Design review of a minibinder against TAG-225

The target was the putative metalloproteinase inhibitor TAG-225 from Caenorhabditis elegans.

Target sequence: CKCREQSTKESFCNAHWVSHVKVKVRVGKQGLPEGSERKGLNNLRYTVQHVEVFKKPSNMTTLPDEIFTPSEAPACGLKIAAGHEYLLAGRVEGPNALYTVLCGQVLPDDRSQTSFENVLEWKNVPQTLQSQVKSIKC

Starting binder sequence: GISPRMQRLVDLLENMEFGDEPKKGERILKRLIRQVKNGEISEEEFERLLFEQFPEYASDIRWIIRAVQ

In silico complex, binder last:
């Protein structure tokens, strides 16, 4: 999976939601490879706590606690660790499902600050980026 | 042994990643899996005990159970 480089503002403004999340549990169907296809059975499901929401769709009072991602690497599935905190961004699929992929995550404009990672654990989010996500206007 | 459905459930459960007390959760889960595979508990009792032992993950367990139906 290869990701187009985006500025901090571009990725933030393209995302439907942006949140500081704590990952409580990951559940997946990676144990069902035979006959599996890209249906509901081919996603990883993360249950999270939204510690702070920086952006959400206007039609949602709160973000759901469940976030889905493809289980397959060619589909840009996002692997994050339960028990860890992240700055995450994604889109809404269907009526209200939060969806995320490896690409389009919110990163500093200077990627050397994050060792060129595609997603940031919260502890590695620079203070400047933390301030920026609270003030970006799209 | 266990049914093919229960084997699929066990496979998904073994791939769960707990964020809180992961070693405790793993230990409990391995015990329950051994018990259902050995016939010490029924498949119905295994599912009941999952909810009893992991109440904070009840919605996640329901999702897994639906996924193997």
């Amino acid at each position: 999976c290869k990701c187009r480089e985006q500025s901090t503002k571009e990725s933030f403004c393209n995302a439907h939601w942006v949140s500081h999340v704590k990952v409580k549990v990951r559940v997946g169907k990676q144990g069902l490879p035979e006959g599996s296809e890209r249906k509901g059975l081919n996603n990883l499901r993360y249950t999270v706590q939204h510690v702070e929401v920086f952006k959400k769709p206007s039609n949602m009072t709160t973000l759901p606690d469940e976030i889905f991602t493809p289980s397959e690497a060619p589909a840009c599935g996002l692997k994050i660790a339960a028990g860890h905190e992240y700055l995450l961004a994604g889109r809404v699929e269907g009526p209200n499902a939060l969806y995320t992929v490896l690409c389009g995550q919110v990163l500093p404009d200077d990627r050397s600050q994050t060792s060129f990672e595609n997603v940031l654990e919260w502890k590695n989010v620079p203070q400047t980026l933390q301030s920026q996500v609270k003030s970006i206007k799209c | 042994g266990i049914s093919p459905r229960m084997q699929r459930l066990v496979d998904l459960l073994e791939n769960m990643e707990f964020g809180d007390e992961p070693k405790k959760g793993e230990r409990i889960l391995k015990r329950l899996i051994r018990q259902v595979k050995n016939g010490e508990i029924s498949e119905e009792e295994f599912e009941r005990l999952l909810f009893e032992q992991f109440p904070e993950y009840a919605s996640d367990i329901r999702w897994i159970i639906r996924a193997v139906q």

All structures and effects described here were predicted by computation, and none was checked by experiment.

In step 1, F18Y+S59E was expected to weaken binding, though with some doubt. On the binder's strand, F18 had only grazed the target's K24, V25 and A82, and tyrosine, with its extra hydroxyl, grazed just K24 and A82. Position 59, in the binder's fourth helix, had no lasting contact as serine or glutamate. Binder M16 gained contact with target V25, so the contacts did not clearly explain a loss. The starting design remained the template, meaning the best design so far, on which the next replacement was made.

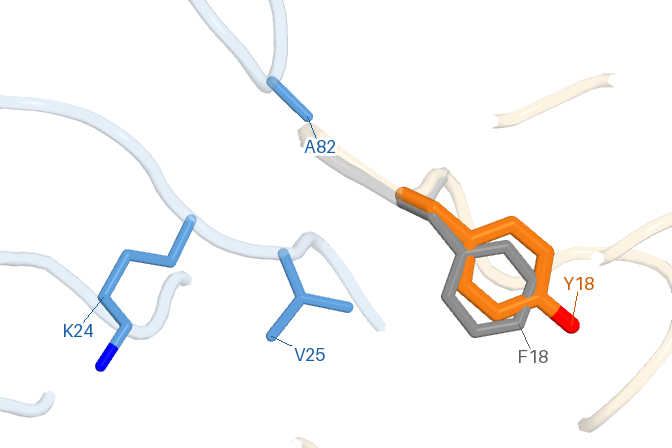
F18Y beside target K24, V25 and A82, with the old side chain in gray, the new one in orange and target residues in blue. Each close-up shows one of several predicted models, with close polar atoms joined by dashes; the text follows the consensus of the predictions, so the two can differ.

In step 2, with L12M+F18M made, recognition of the target was predicted to improve. Position 12, in the binder's first helix, shifted its contact from target K29 to Q30. M18 brushed the same three target residues as the phenylalanine had, and binder M16 settled against target V25. Flexible methionines may have let this stretch fit more easily, but the step did not separate the two replacements. Both entered the template.

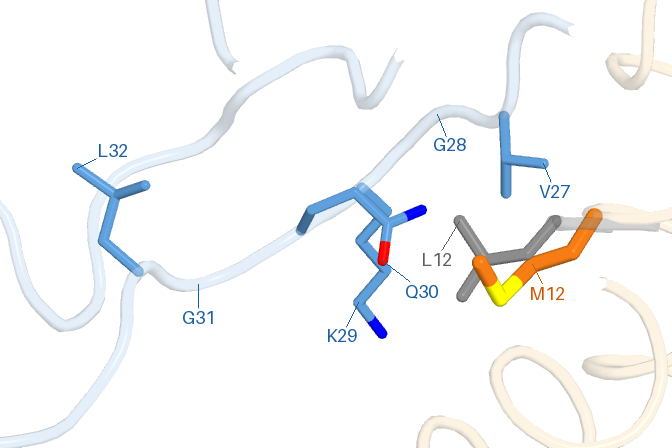
L12M beside the target segment from V27 to L32.

In step 3, once the binder acquired D60Q+W63N, the modelled complex was far less stable. From the fourth helix, D60 had rested against target V25, formed a salt bridge with R45 and hydrogen-bonded to T47, while W63 had lain against target Q30 and R45. The variant could not be placed reliably on the target. Losing a charge pair and a broad aromatic surface together was a plausible cause, with the share of each unknown. The template was kept.

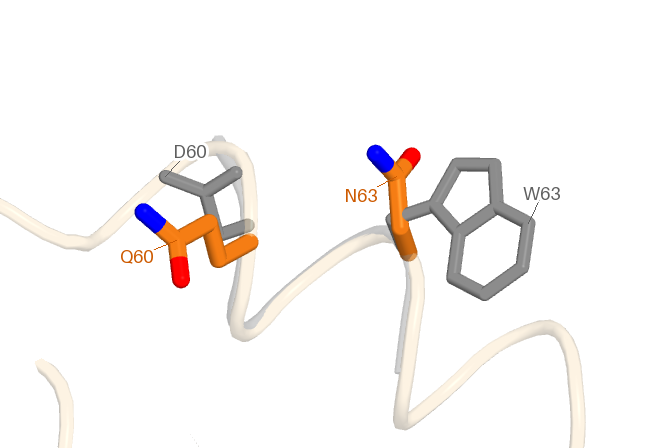
D60Q+W63N, with the old binder laid onto the new pose and no target residue near enough to draw.

Step 4, E17R+W63Y, weakened predicted affinity for the target. On the binder's strand, E17 had formed a salt bridge with target R26 and a hydrogen bond to the backbone of target A82. Arginine kept the backbone pairing and packing with R26, but lost both of those interactions and brought two positive charges together. Y63 touched target V27, K29 and R45 and hydrogen-bonded to K29, and the binder's first helix gained contacts with target L32 and P33. Charge repulsion seemed the likelier cause, although neither replacement was isolated. Both were dropped.

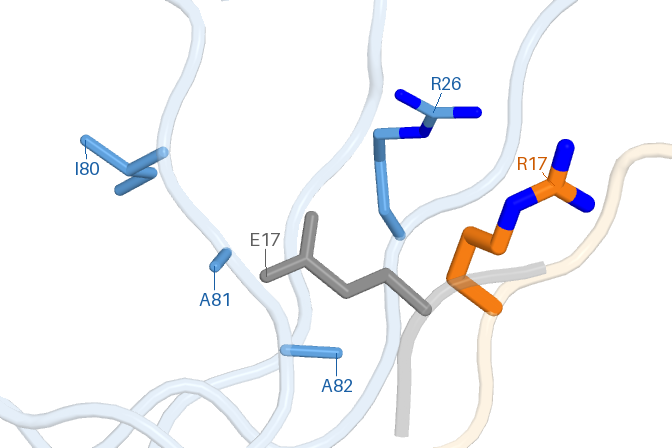
E17R with target R26, I80, A81 and A82.

The predicted effect of W63E, in step 5, was much weaker binding. Where tryptophan had lain against target Q30 and R45, glutamate only skimmed target R45 and E66, and binder D60 lost its salt bridge with R45. An extra acid near an arginine might have looked attractive, but it apparently could not substitute for the ring's packing. W63 stayed.

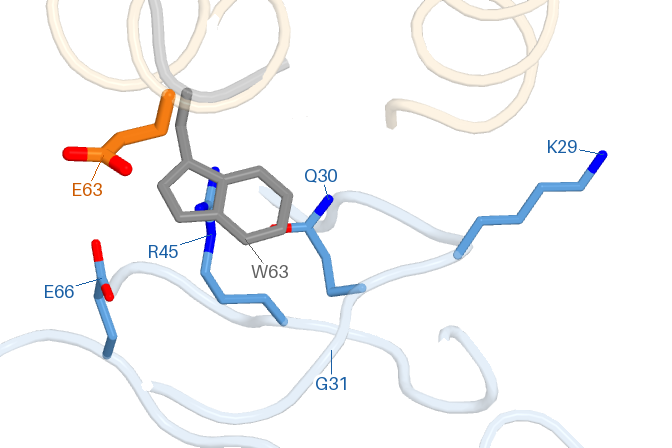
W63E with target K29, Q30, G31, R45 and E66.

Step 6 assessed the E21L variant, and the computed verdict was detrimental. This binder loop position had no persistent contact with the target before or after. Binder R8 gained contacts with target L32 and P33, and binder M12 with L32, none of which accounted for the decline. The template was unchanged.

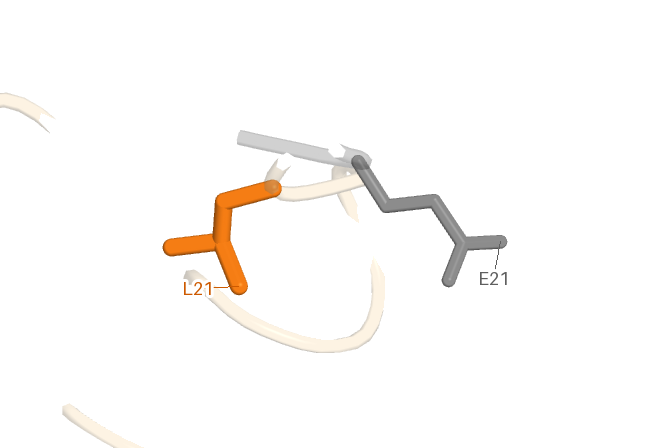
E21L, with the old binder superimposed on the new pose and no target residue within drawing range.

In step 7, W63T was expected to weaken binding. Threonine still touched target R45 but did not keep the tryptophan's contact with Q30. Its short, branched side chain probably covered too little of the target surface, and threonine is also generally a poor helix former. The replacement was set aside.

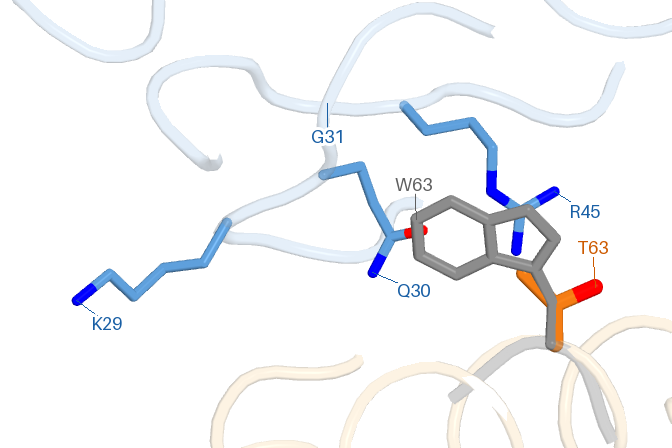
W63T with target K29, Q30, G31 and R45.

With A67Q made in step 8, recognition of the target was predicted to improve. Alanine, near the end of the fourth helix, had made no lasting contact, whereas glutamine reached target K29. Binder W63 also came to rest on target V27. A longer, neutral polar side chain seemed to suit this spot beside a lysine, extending the interface without adding charge. A67Q joined the template.

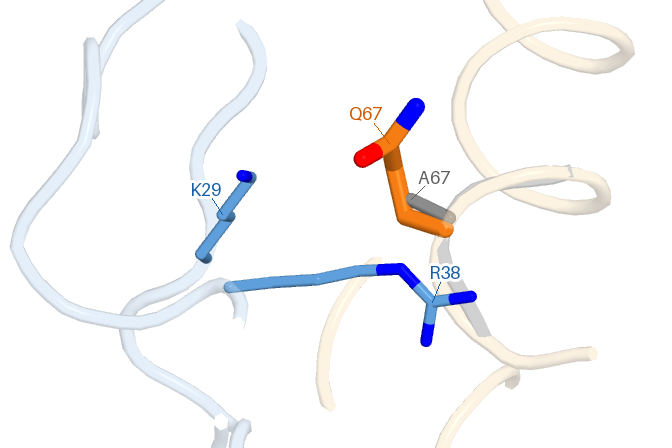
A67Q with target K29 and R38, the old binder laid onto the new pose.

When the binder acquired G19A in step 9, the modelled complex became far less stable. G19, in the loop just after the binder's strand, had shared a backbone hydrogen bond with target K24. Alanine kept it and added contacts with target K24 and A82, but binder E17 lost its hydrogen bond to the A82 backbone. Even a methyl group appeared to crowd this close approach between the chains. Glycine was retained.

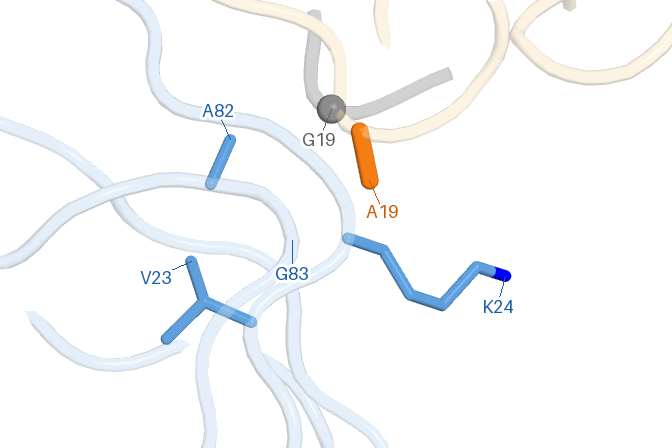
G19A among target V23, K24, A82 and G83.

Step 10, M12Y, left predicted affinity about as it was. In the current template M12 lay against target K29, and tyrosine touched both K29 and G28. The wider contact brought no evident benefit, suggesting that this position had room for a ring but no need of one. M12 stayed.

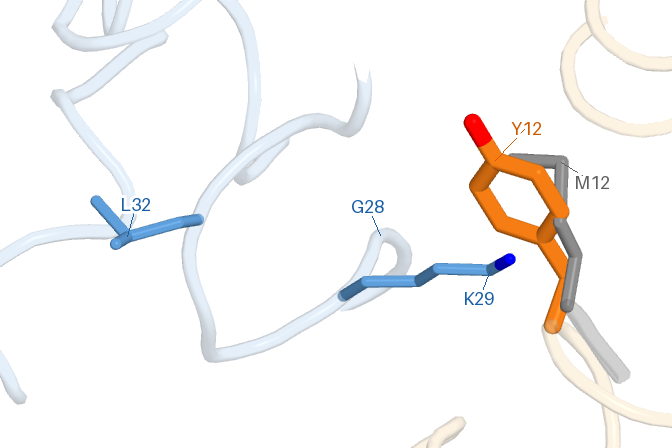
M12Y with target G28, K29 and L32.

The predicted effect of M16Q, in step 11, was much weaker binding. From the binder's strand, M16 had covered target V25 and V27, and with glutamine no dependable bound arrangement emerged. The two side chains are similar in length, so the likely problem was a polar amide facing two valines that offered it no side-chain hydrogen bonds. The template kept methionine.

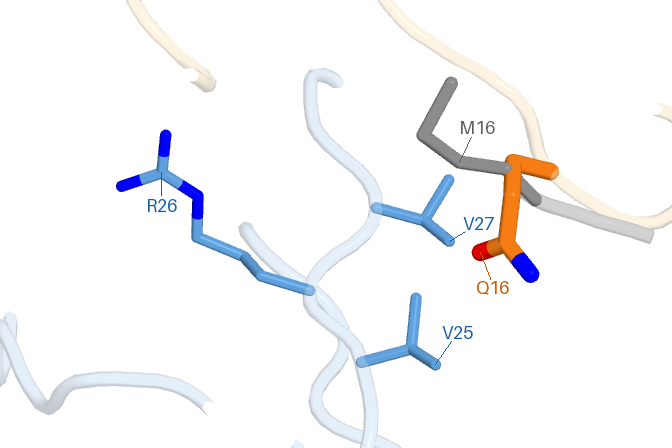
M16Q with target V25, R26 and V27, the old binder overlaid on the new pose.

Step 12 assessed W63V, and the computed verdict was strongly detrimental. Tryptophan had rested on target V27 and R45, while valine scarcely reached R45. The losses spread to the hydrogen bond from binder N15 to target R26, the contact of binder M16 with target V27, and that of binder Y57 with target V25. New contacts from binder D60 and Q67 to target T47 and Q30, respectively, did not compensate. The large ring may have helped seat the surrounding interface, and it was kept.

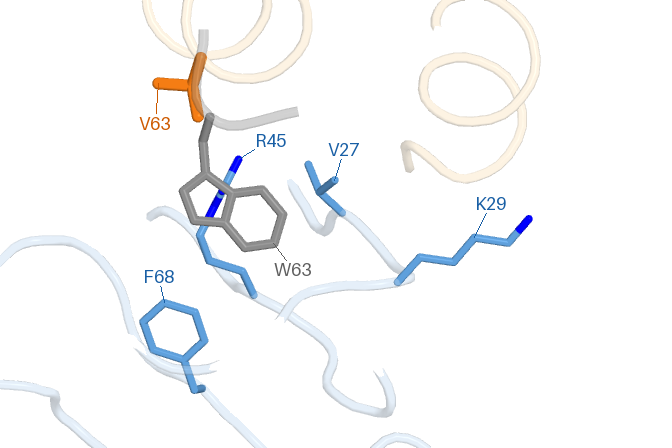
W63V with target V27, K29, R45 and F68.

In step 13, W63D was expected to weaken binding. Aspartate formed a salt bridge with target R45, but gave up target V27 and sat near the like charge of target E66. As with valine, binder D60 and Q67 gained contacts, while N15 lost its bond to target R26 and M16 its contact with V27. A new charge pair was apparently worth less here than the tryptophan's packing. The template stood.

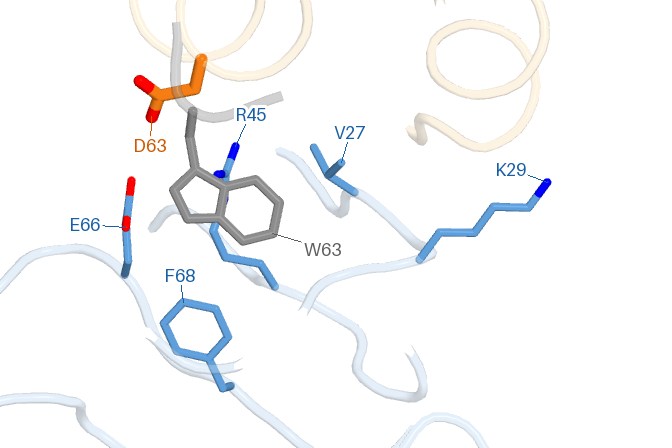
W63D with target V27, K29, R45, E66 and F68.

With M12I made in step 14, predicted recognition continued essentially unaltered. Isoleucine met target K29 just as methionine had. Binder Q67 gained hydrogen bonds to the backbone of target K29 and G31 and a contact with Q30, while binder N15 lost its bond to target R26 and W63 left target V27. These gains and losses may have cancelled. The replacement was not adopted.

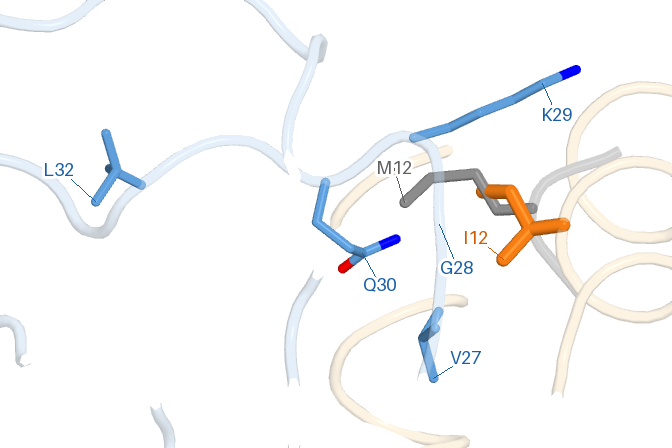
M12I with target V27, G28, K29, Q30 and L32.

Once the binder acquired M18F in step 15, the modelled complex was less stable. Both side chains only brushed target K24, V25 and A82, but with the original phenylalanine restored, binder M16 and D60 both came away from V25. This reversal suggested that F18M had contributed to the gain in step 2, perhaps because a flexible side chain let other residues settle where a rigid ring did not. M18 remained.

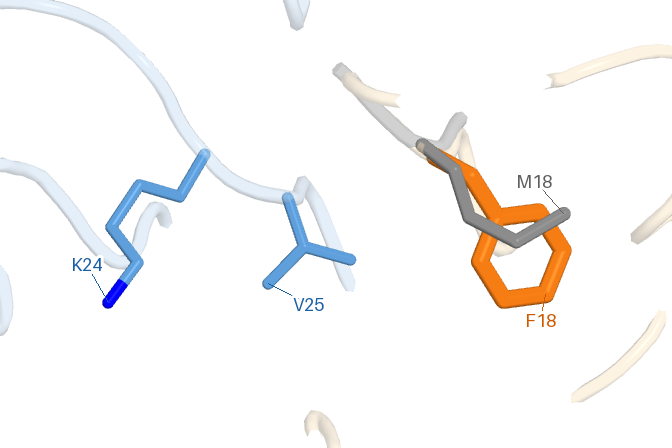
M18F beside target K24 and V25.

Step 16, N15D, slightly improved predicted affinity. At the end of the binder's first helix, aspartate preserved the backbone hydrogen bond to target R26 and added contacts with target G28 and K29, although binder M16 lost touch with target V27. A negative charge may have suited the neighborhood of R26 and K29, even though no salt bridge appeared. N15D was carried into the template.

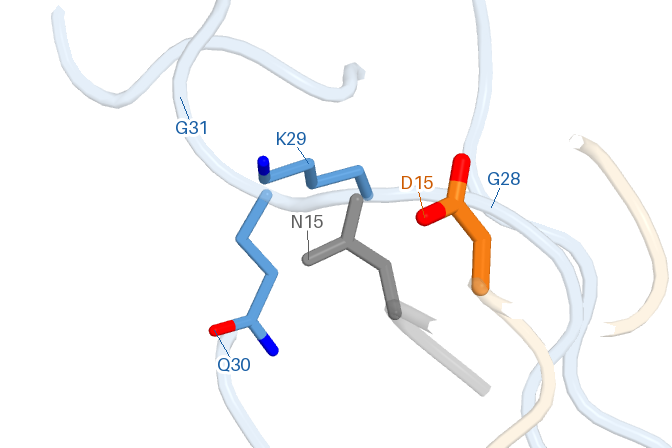
N15D beside target G28, K29, Q30 and G31.

The expected effect of M16F, in step 17, was much weaker binding. Methionine now touched only target V25, whereas phenylalanine touched V25 and V27, and binder D11 gained a contact with target R38. The contacts alone did not explain the result. Taken with M16Q, it suggested that the site needed a side chain both nonpolar and slender enough to adapt. M16 was kept.

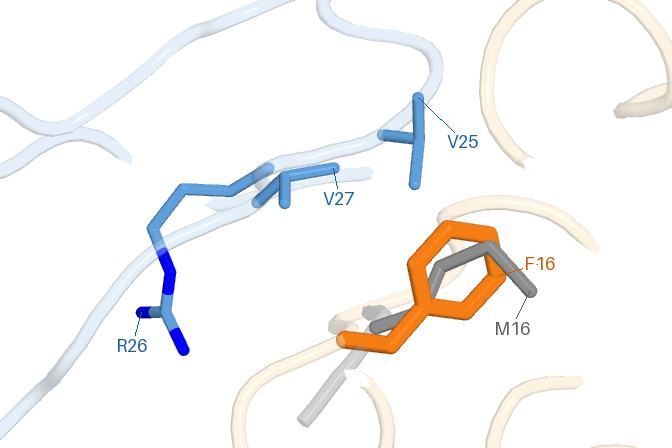
M16F with target V25, R26 and V27.

Step 18 assessed G19L, and the computed verdict was strongly detrimental. Glycine had paired its backbone with target K24, but the leucine variant could not be positioned with confidence. This fitted the inference from alanine that there was little room for a side chain, though the loop may also have needed glycine's unusual backbone freedom. The template did not change.

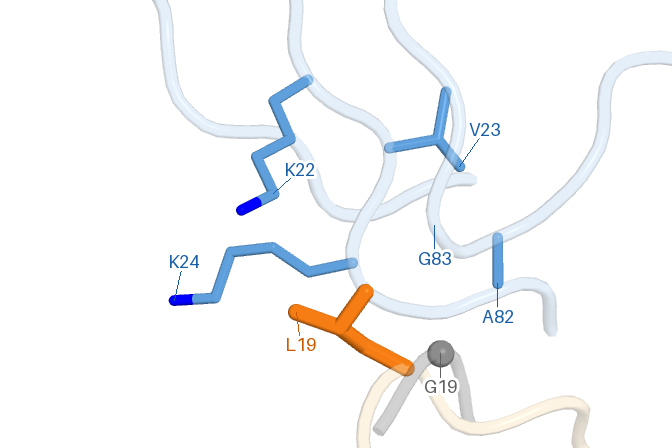
G19L among target K22, V23, K24, A82 and G83.

In step 19, G19A+E44A was expected to weaken binding greatly. A19 again kept the backbone bond to target K24 and pressed against K24 and A82. Position 44, in the binder's third helix, had no lasting target contact in either form. Binder D15 traded its contacts with target G28 and K29 for a salt bridge with R26, binder M16 regained target V27, and binder W63 hydrogen-bonded to target Q30. Since G19A alone had been very damaging on an earlier template, it was the probable cause, while the effect of E44A remained unknown. Neither was adopted.

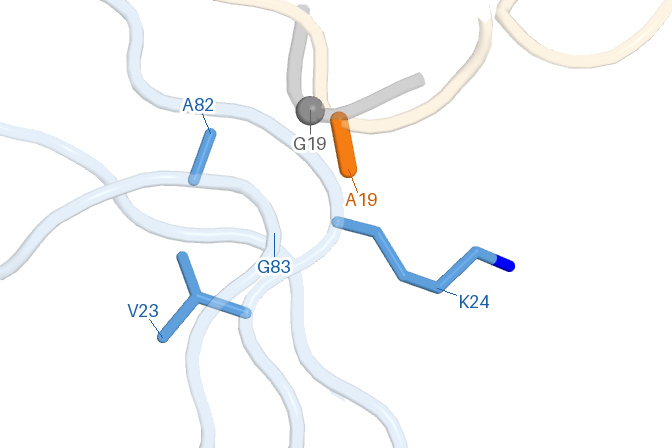
G19A with target V23, K24, A82 and G83.

The best design overall was the template from step 16, carrying L12M+N15D+F18M+A67Q. It was predicted to bind far better than the starting design, and its interface was modelled with confidence.

Final binder sequence: GISPRMQRLVDMLEDMEMGDEPKKGERILKRLIRQVKNGEISEEEFERLLFEQFPEYASDIRWIIRQVQ

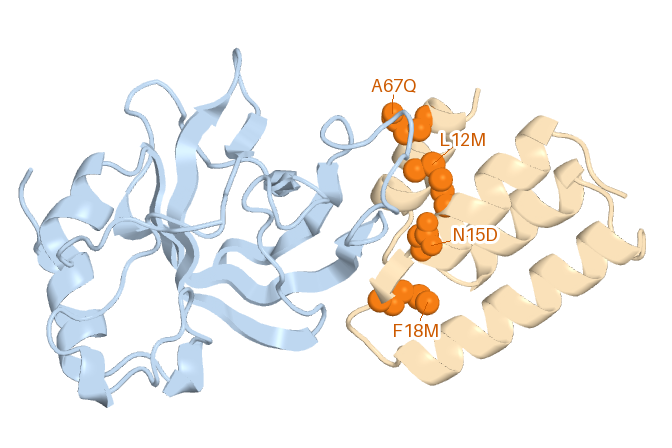
The whole final complex, with the target in pale blue, the binder in pale orange and the side chains that differ from the start as orange spheres.

The predictions favored a binder that paired its backbone with the target strand at K24 and R26 and covered the valines V25 and V27. On the binder, that meant a flexible, nonpolar methionine at 16 and glycine at 19, with glutamate at 17 meeting the charge of target R26 and the backbone of A82. From the fourth helix, D60 engaged target V25, R45 and T47, and tryptophan at 63 spanned target V27 and R45. The case for the acids at 17 and 60 rested on their contacts and on paired replacements only. Binder Y57 and I64 also covered the valines but were never varied. Around this core, the predictions preferred methionine to phenylalanine at 18, glutamine to alanine at 67 and, slightly, aspartate to asparagine at 15, while methionine, isoleucine and tyrosine served about equally at 12.

The predictions disfavored adding a side chain at binder position 19, an amide or an aromatic ring at 16, small or acidic residues at 63, leucine at 21 and probably a positive charge at 17. Extra contacts did not redeem the variants that gave up M16, G19 or W63, and the predicted gains all came from positions around those three residues.